A binder for this ASCH domain-containing protein faced a mixed chemical problem. The site, built from strands, loops and short stretches of helix, set hydrophobic side chains among charged groups and exposed backbone, so covering the greasy parts also meant finding partners for polar neighbors.

Target sequence: MDIFGGDSLLVAITIYMYFIYSENEKGGGRKMKITKGFKLFQPWASHVVEGKLNFLVRSISTRYRGRVGVIATKGVDNVWLTKASEEEIKRIEDRVGVIGSVEIKDCIEVSSNEIEEKLIELAGKDYLDYYPKYLIPRKKGDEPIYIWVLENAREWEEPVKVEGGGILWSKLDLEEKD

Starting minibinder, 78 residues: MTKEEIKEILKKDKEYIPEEKVENAESIEVKSIRPALPRDPGAPIDEIVEVVIEIDGKKRTFWLYSYKGKYNGHDEIN

The two are predicted to dock like this:
């Protein structure tokens, strides 16, 4: 509270209004509410929140746009697991629950013969480093295929355990964490 | 999945359509039921139901997802 100066009442009212406005901004703007999350098997959940994987290739579409929680399941991709080092397994072993957030920027329909070109446009020629070829549909009969475009990933130091909810989308009542 | 179940699902998720407009929809039609791709990087989904709902003379399309007979999400398709 600033009580100095000739217009002290006006300054106090201004500071009070700014405080109320700032509290609303902090509740909505600076610490984002995470009200929705989607599930991923490991290690893809970790690759996403680490900012290494900025897309997903799926048979399902979404019109949702904005920030969502990334829910790492206890499930680990079984092909990846046969090739993973003990260190790689240890890094994801305790990363279960909401492990971070990411922004869904876009959802693009592609055909099986367009998908690799589109992924190179989105992620560069090294996209396979974080999303192996066996997850990318290549048969004409697998259409429609969707690329979920992700950005602004944030990894949380402490996972938050979650219970219940649907397999694809879960309702969350969380705030963005460090 | 029944027409009544679909209606209740869409009513609860007010993100897309206000509850009262879903309740008073002119029609709700299941257009197709198809299998999902077998190797999704996220949660398992084995079935996708396409639904068209008519509200105020306008048709909107949704995909409802399930796994082993249990609903696990939906989205509007544009």
């Amino acid at each position: 509270m600033d009580i100095f100066g000739g217009d002290s009442l006006l300054v106090a009212i201004t500071i009070y209004m700014y405080f109320i406005y700032s509290e609303n901004e902090k509740g909505g703007g600076r610490k984002m509410k995470i009200t929705k999350g989607f599930k991923l098997f490991q290690p893809w959940a970790s690759h996403v929140v680490e900012g290494k994987l900025n897309f997903l290739v799926r048979s399902i579409s979404t019109r949702y746009r904005g920030r969502v929680g990334v829910i790492a399941t206890k499930g680990v991709d079984n092909v990846w697991l046969t090739k993973a080092s003990e260190e790689e397994i240890k890094r994801i072993e305790d990363r279960v629950g909401v492990i971070g957030s990411v922004e869904i920027k876009d959802c693009i329909e592609v055909s099986s013969n367009e998908i690799e070109e589109k992924l190179i446009e989105l992620a560069g020629k090294d996209y396979l480093d974080y999303y192996p070829k066996y997850l990318i549909p290549r048969k004409k009969g697998d259409e429609p295929i969707y690329i979920w475009v992700l950005e602004n990933a944030r990894e949380w130091e402490e996972p938050v355990k979650v219970e219940g909810g649907g397999i694809l989308w879960s309702k969350l009542d969380l705030e963005e964490k460090d | 999945m029944t027409k009544e179940e679909i209606k209740e699902i869409l009513k609860k998720d007010k993100e897309y359509i206000p509850e009262e407009k879903v309740e008073n929809a002119e029609s709700i039609e299941v257009k197709s039921i198809r299998p999902a791709l077998p190797r999704d990087p996220g949660a398992p989904i084995d079935e996708i139901v396409e639904v068209v709902i008519e509200i105020d003379g306008k048709k909107r399309t949704f995909w409802l997802y399930s796994y082993k007979g249990k609903y696990n999400g939906h989205d509007e398709i544009n």

All complex structures were predictions, and every effect on binding was inferred from their computed interfaces, not measured. Each round was compared with the parent, the best design up to that point.

The first round made the replacement D75R in the binder's fourth strand, where the aspartate hydrogen-bonded to target T62 and W169. The calculation strongly disfavored it, and the variant could not be placed on the target with confidence. Arginine probably could not stand in for a short hydrogen-bond acceptor.

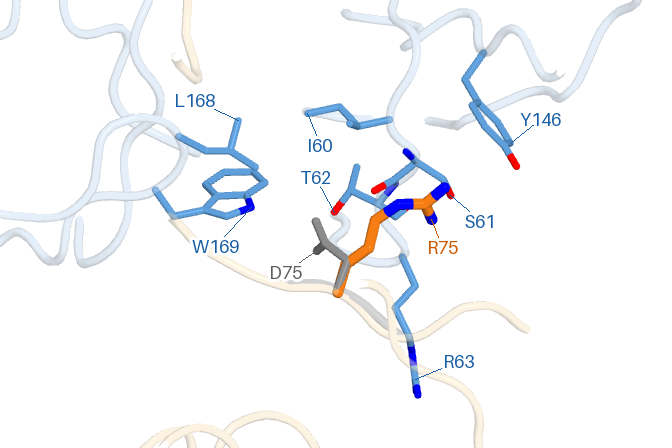
D75R, overlaid on the parent's pose near target T62 and W169, with the old side chain gray, the new one orange and target residues blue. Here and below, any dashes link polar atoms that lie close in one sampled model; the description keeps to bonds found in a majority of the models.

Round two combined W63Q and E76K. Binder W63, in the third strand, lay against target Y146, while E76, in the fourth, formed a salt bridge with target R63. The calculation had no real preference, and the parent stayed. Q63 only grazed target S61, K76 found no lasting partner, and binder E15 lost its salt bridge to target K36. The two effects could not be separated here.

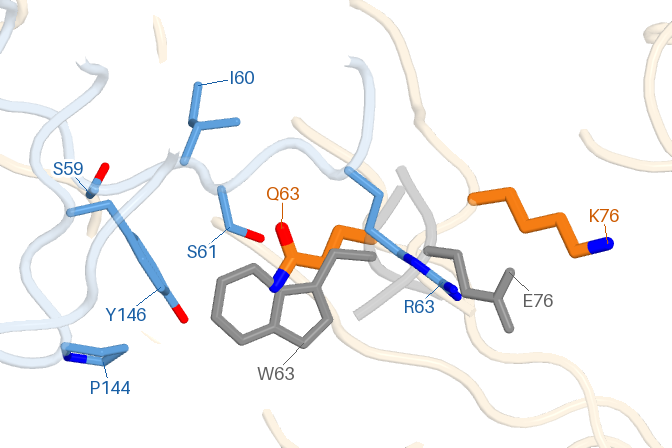
W63Q and E76K, with target S61, R63 and Y146.

Next came I45K, at a binder loop residue that rested on target I60. It was heavily disfavored. No reliable pose emerged, plausibly because a charged group is costly to bury against a hydrocarbon side chain.

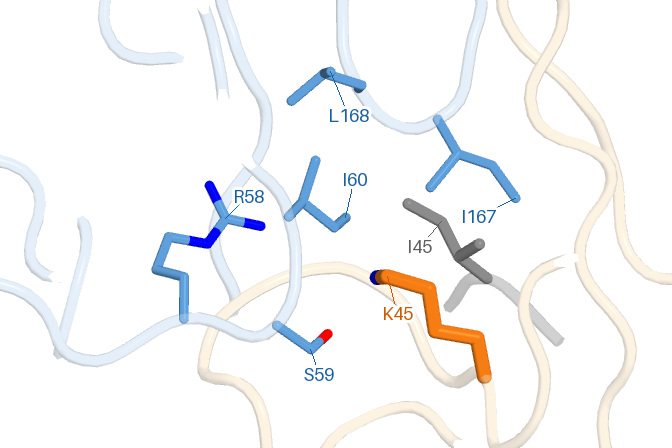
I45K beside target I60, I167 and L168.

Round four paired I6K, in the binder's first helix, with F62Y, in its third strand. Neither original residue touched the target consistently. The pair was disfavored, and the pose became uncertain. Contacts offered no explanation, though either replacement might have disturbed the binder's own fold.

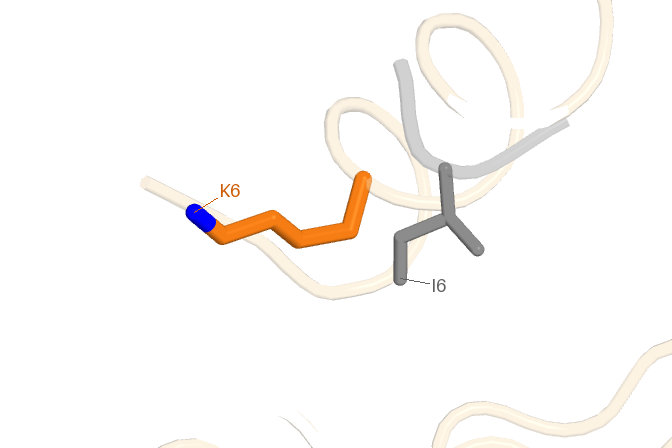
I6K overlaid on the parent's pose, with no target residue near enough to draw.

Round five tested W63Q alone, again removing the ring that lay on target Y146. The calculation favored it, and it became the parent. The glutamine hydrogen-bonded to the backbone of target S61, and binder P44 gained contact with target I167. A polar bond apparently suited this spot better than aromatic packing, which suggested that E76K had canceled the benefit in round two.

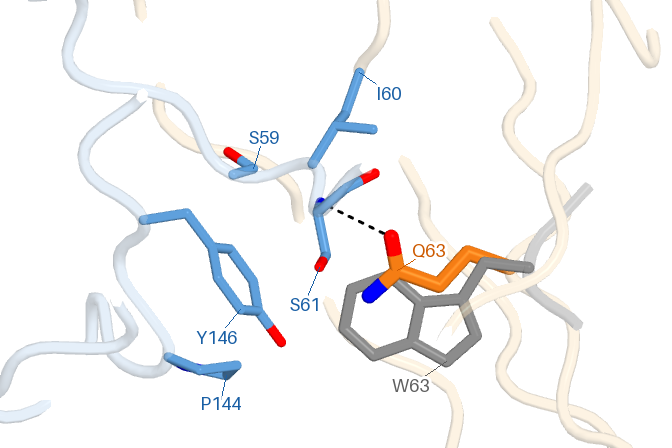
W63Q with target S61 and Y146.

In round six, R39Y replaced a binder loop arginine that paired with target D77 and lay along Y134 and L135. This variant was disfavored. Tyrosine retained only the L135 contact, probably because it could imitate arginine's nonpolar stem but not its charged tip.

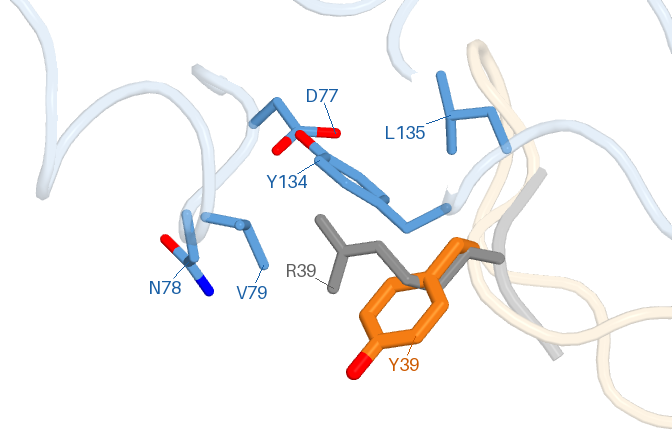
R39Y with target D77, Y134 and L135.

Round seven introduced P44R and Y71W. The binder's loop proline touched target I167, whereas the tyrosine, in the fourth strand, had no steady partner. Favored by the calculation, both replacements were carried forward. R44 packed against target F41, and binder P41 reached target L56, although R39 lost touch with target L135. Arginine lying against an aromatic ring was a plausible gain, but W71, despite making no stable contact, could have contributed indirectly.

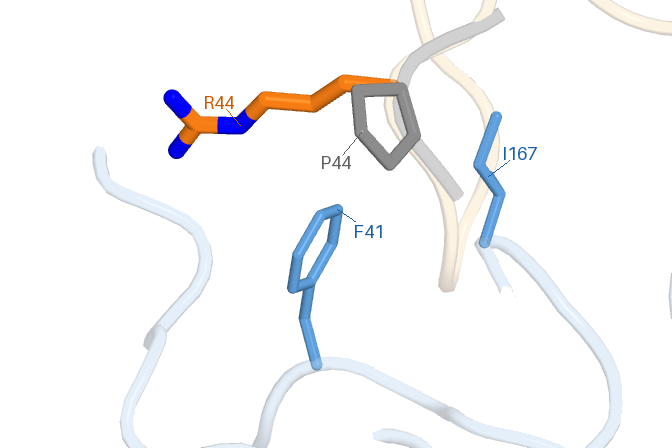
P44R with target F41 and I167.

Round eight put I45S at the binder position resting on target I60. The calculation disfavored it by a wide margin. Serine made no lasting contact, and new interactions at binder R39 and D40 did not compensate. Since both a long charged residue and a small polar one had fared badly, the position seemed to need hydrophobic bulk.

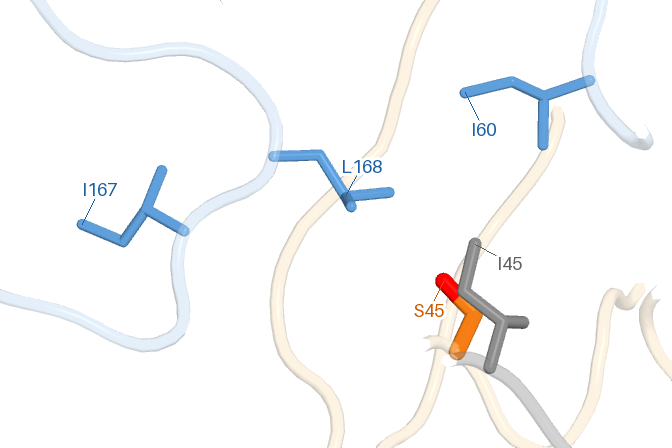
I45S with target I60, I167 and L168.

Round nine made two replacements in one binder loop, L37I and G42M. The leucine nestled among target R58, S59, P137, D142 and I145, while the glycine lightly brushed target K39, L40, F41, R58 and I167. The pair was strongly disfavored. I37 kept a backbone hydrogen bond to target S59 but no longer reached D142 or I145. M42 met target F38, R58, I60 and L168, while binder P41 lost target L56 and Y131. The loop may have been pushed out of place by either change.

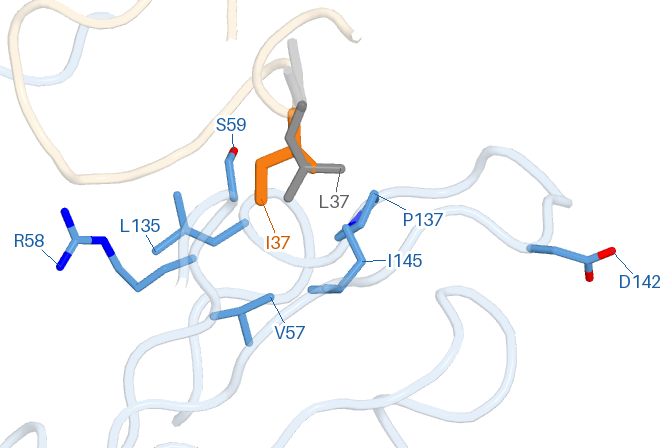
L37I with target V57, R58, S59, P137, D142 and I145.

Round ten tried H74N, at a fourth-strand binder residue without a steady target contact. The calculation was essentially indifferent, and the histidine was kept. Asparagine also found no partner. Elsewhere, new contacts with target I167 may have balanced the loss of the backbone bond from binder L37 to target S59.

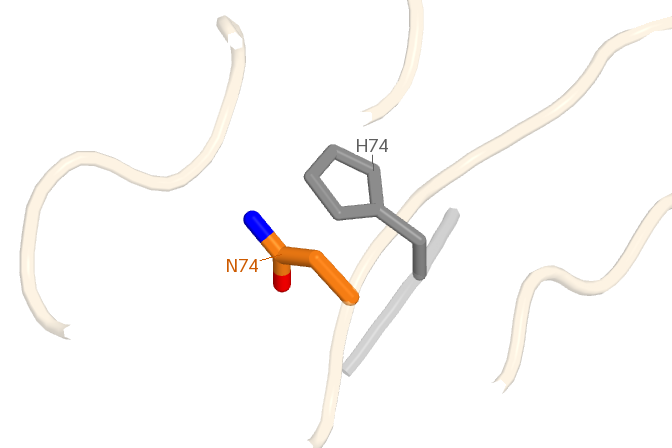
H74N, with no target residue near enough to draw.

Round eleven applied D75R to the current parent, whose aspartate still bonded to target T62 and W169. It was again disfavored, though less severely. Arginine reached the backbone of target S61 and touched L168, but both original bonds vanished, as did the bond from binder Q63 to that same S61 backbone. The long side chain may have competed with the glutamine.

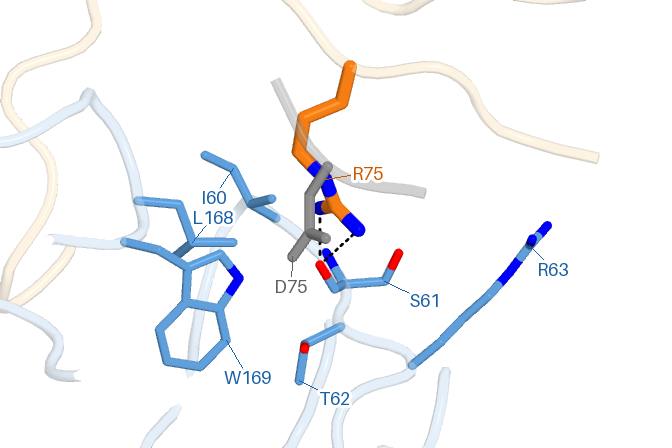
D75R with target S61, T62, L168 and W169.

In round twelve, K14N changed a binder loop lysine that had no regular contact with the target. The calculation favored the variant, making it the new parent. N14 stayed clear of the target too, but its neighbors D13 and Y16 now lay against target K171 and R63, respectively. Removing a positive charge may have let this loop approach those basic residues.

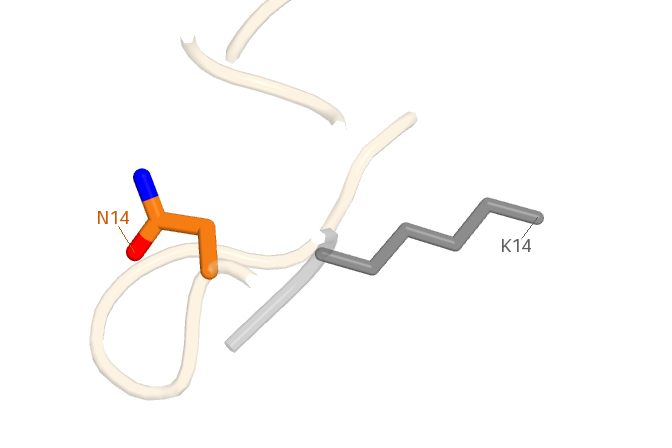
K14N, with no target residue within drawing range.

Round thirteen made N78Q at the binder's C terminus, which just skimmed target R63. It was neither favored nor disfavored, and was not retained. Glutamine had no steady contact and binder D13 no longer packed on target K171, changes that apparently mattered little.

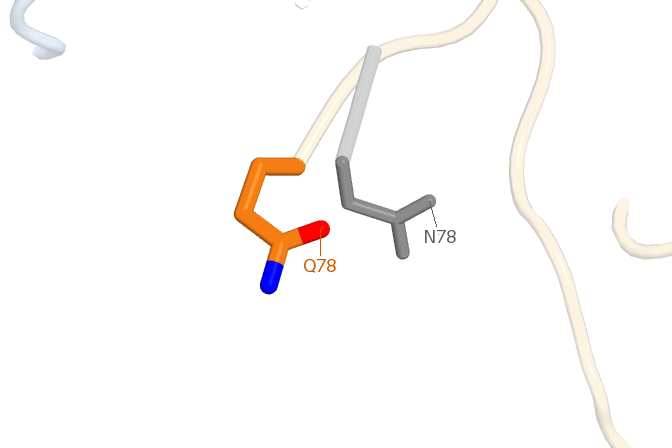
N78Q, with no target residue close enough to show.

Round fourteen returned to H74N, with the binder's histidine now grazing target W169. This time the calculation disfavored it. Asparagine made no contact, binder D13 lost its salt bridge to target K171, and Y16 left target R63. The histidine may have supported the newly engaged loop, which would explain why the same replacement had been neutral earlier.

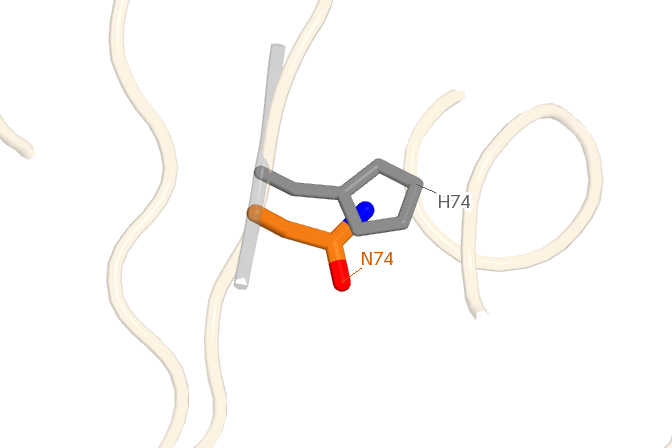
H74N, with no target residue in range.

Round fifteen reversed a charge with E76R. The binder's glutamate held target R63 through a salt bridge, packing and a backbone hydrogen bond. The reversal was sharply disfavored. R76 still lay against target R63, but both polar links were gone and like charges now stood together. Along with the cost inferred for E76K, this pointed to a preference for an acid.

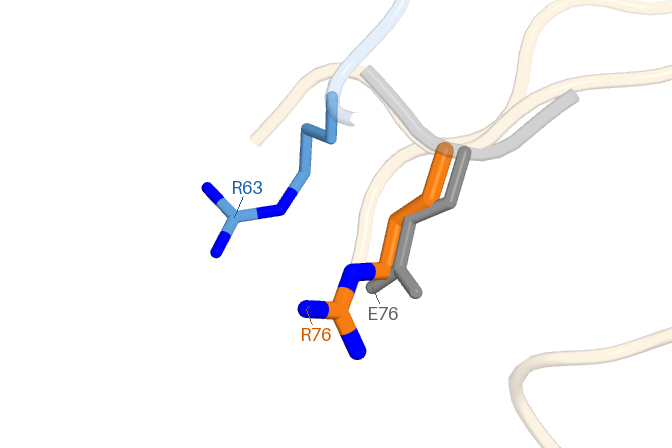
E76R beside target R63.

Round sixteen tested G42D, where the binder's glycine lightly touched target K39, L40, F41 and R58. The calculation strongly disfavored it, even though the aspartate formed a salt bridge with target R58. As in the variant containing G42M, binder D40 bonded to target S59 and P41 lost target L56. The loop probably depended on glycine's small size or backbone freedom.

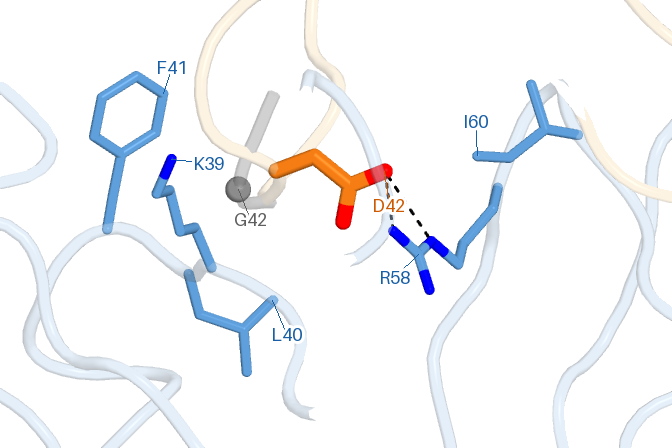
G42D with target K39, L40, F41 and R58.

Round seventeen made D75M, replacing the binder aspartate that both bonded to and packed against target T62 and W169. It was heavily disfavored. Methionine touched both residues and target Y64, but formed neither hydrogen bond. As with arginine, new contacts seemed a poor exchange for the carboxylate's bonds.

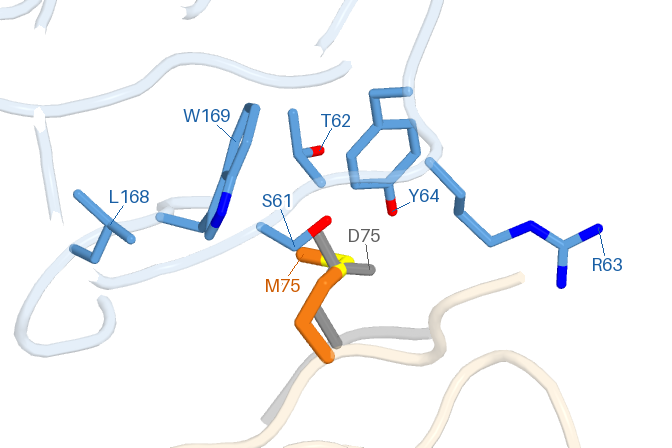
D75M with target T62, Y64 and W169.

The best design came from round twelve and carried K14N, P44R, W63Q and Y71W. The calculation favored it greatly over the starting binder and predicted its interface with confidence.

Final sequence: MTKEEIKEILKKDNEYIPEEKVENAESIEVKSIRPALPRDPGARIDEIVEVVIEIDGKKRTFQLYSYKGKWNGHDEIN

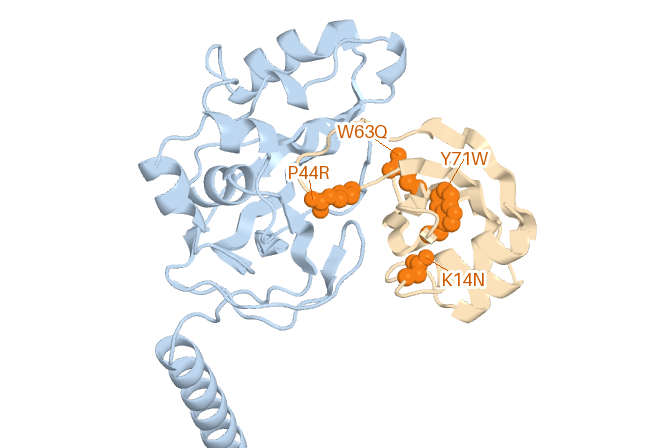
The final complex, with the target pale blue, the binder pale orange and side chains that differ from the start as orange spheres.

For this target, the predictions favored a hydrophobic residue at binder position 45, covering target I60 and I167, with precisely matched polar groups around it. These were D75 for target T62 and W169, E76 for target R63, R39 for target D77, and Q63 for the backbone of target S61. They also favored glycine at binder position 42 and, in the final setting, neutral asparagine at 14 and histidine at 74. Binder L37 and P41 supplied further modeled packing, as did R44 against target F41, though none was tested alone. The changes to avoid were polar residues facing target I60, positive charge at binder position 76, and side chains that added contacts while displacing the loop around position 42 or sacrificing the hydrogen bonds at 75.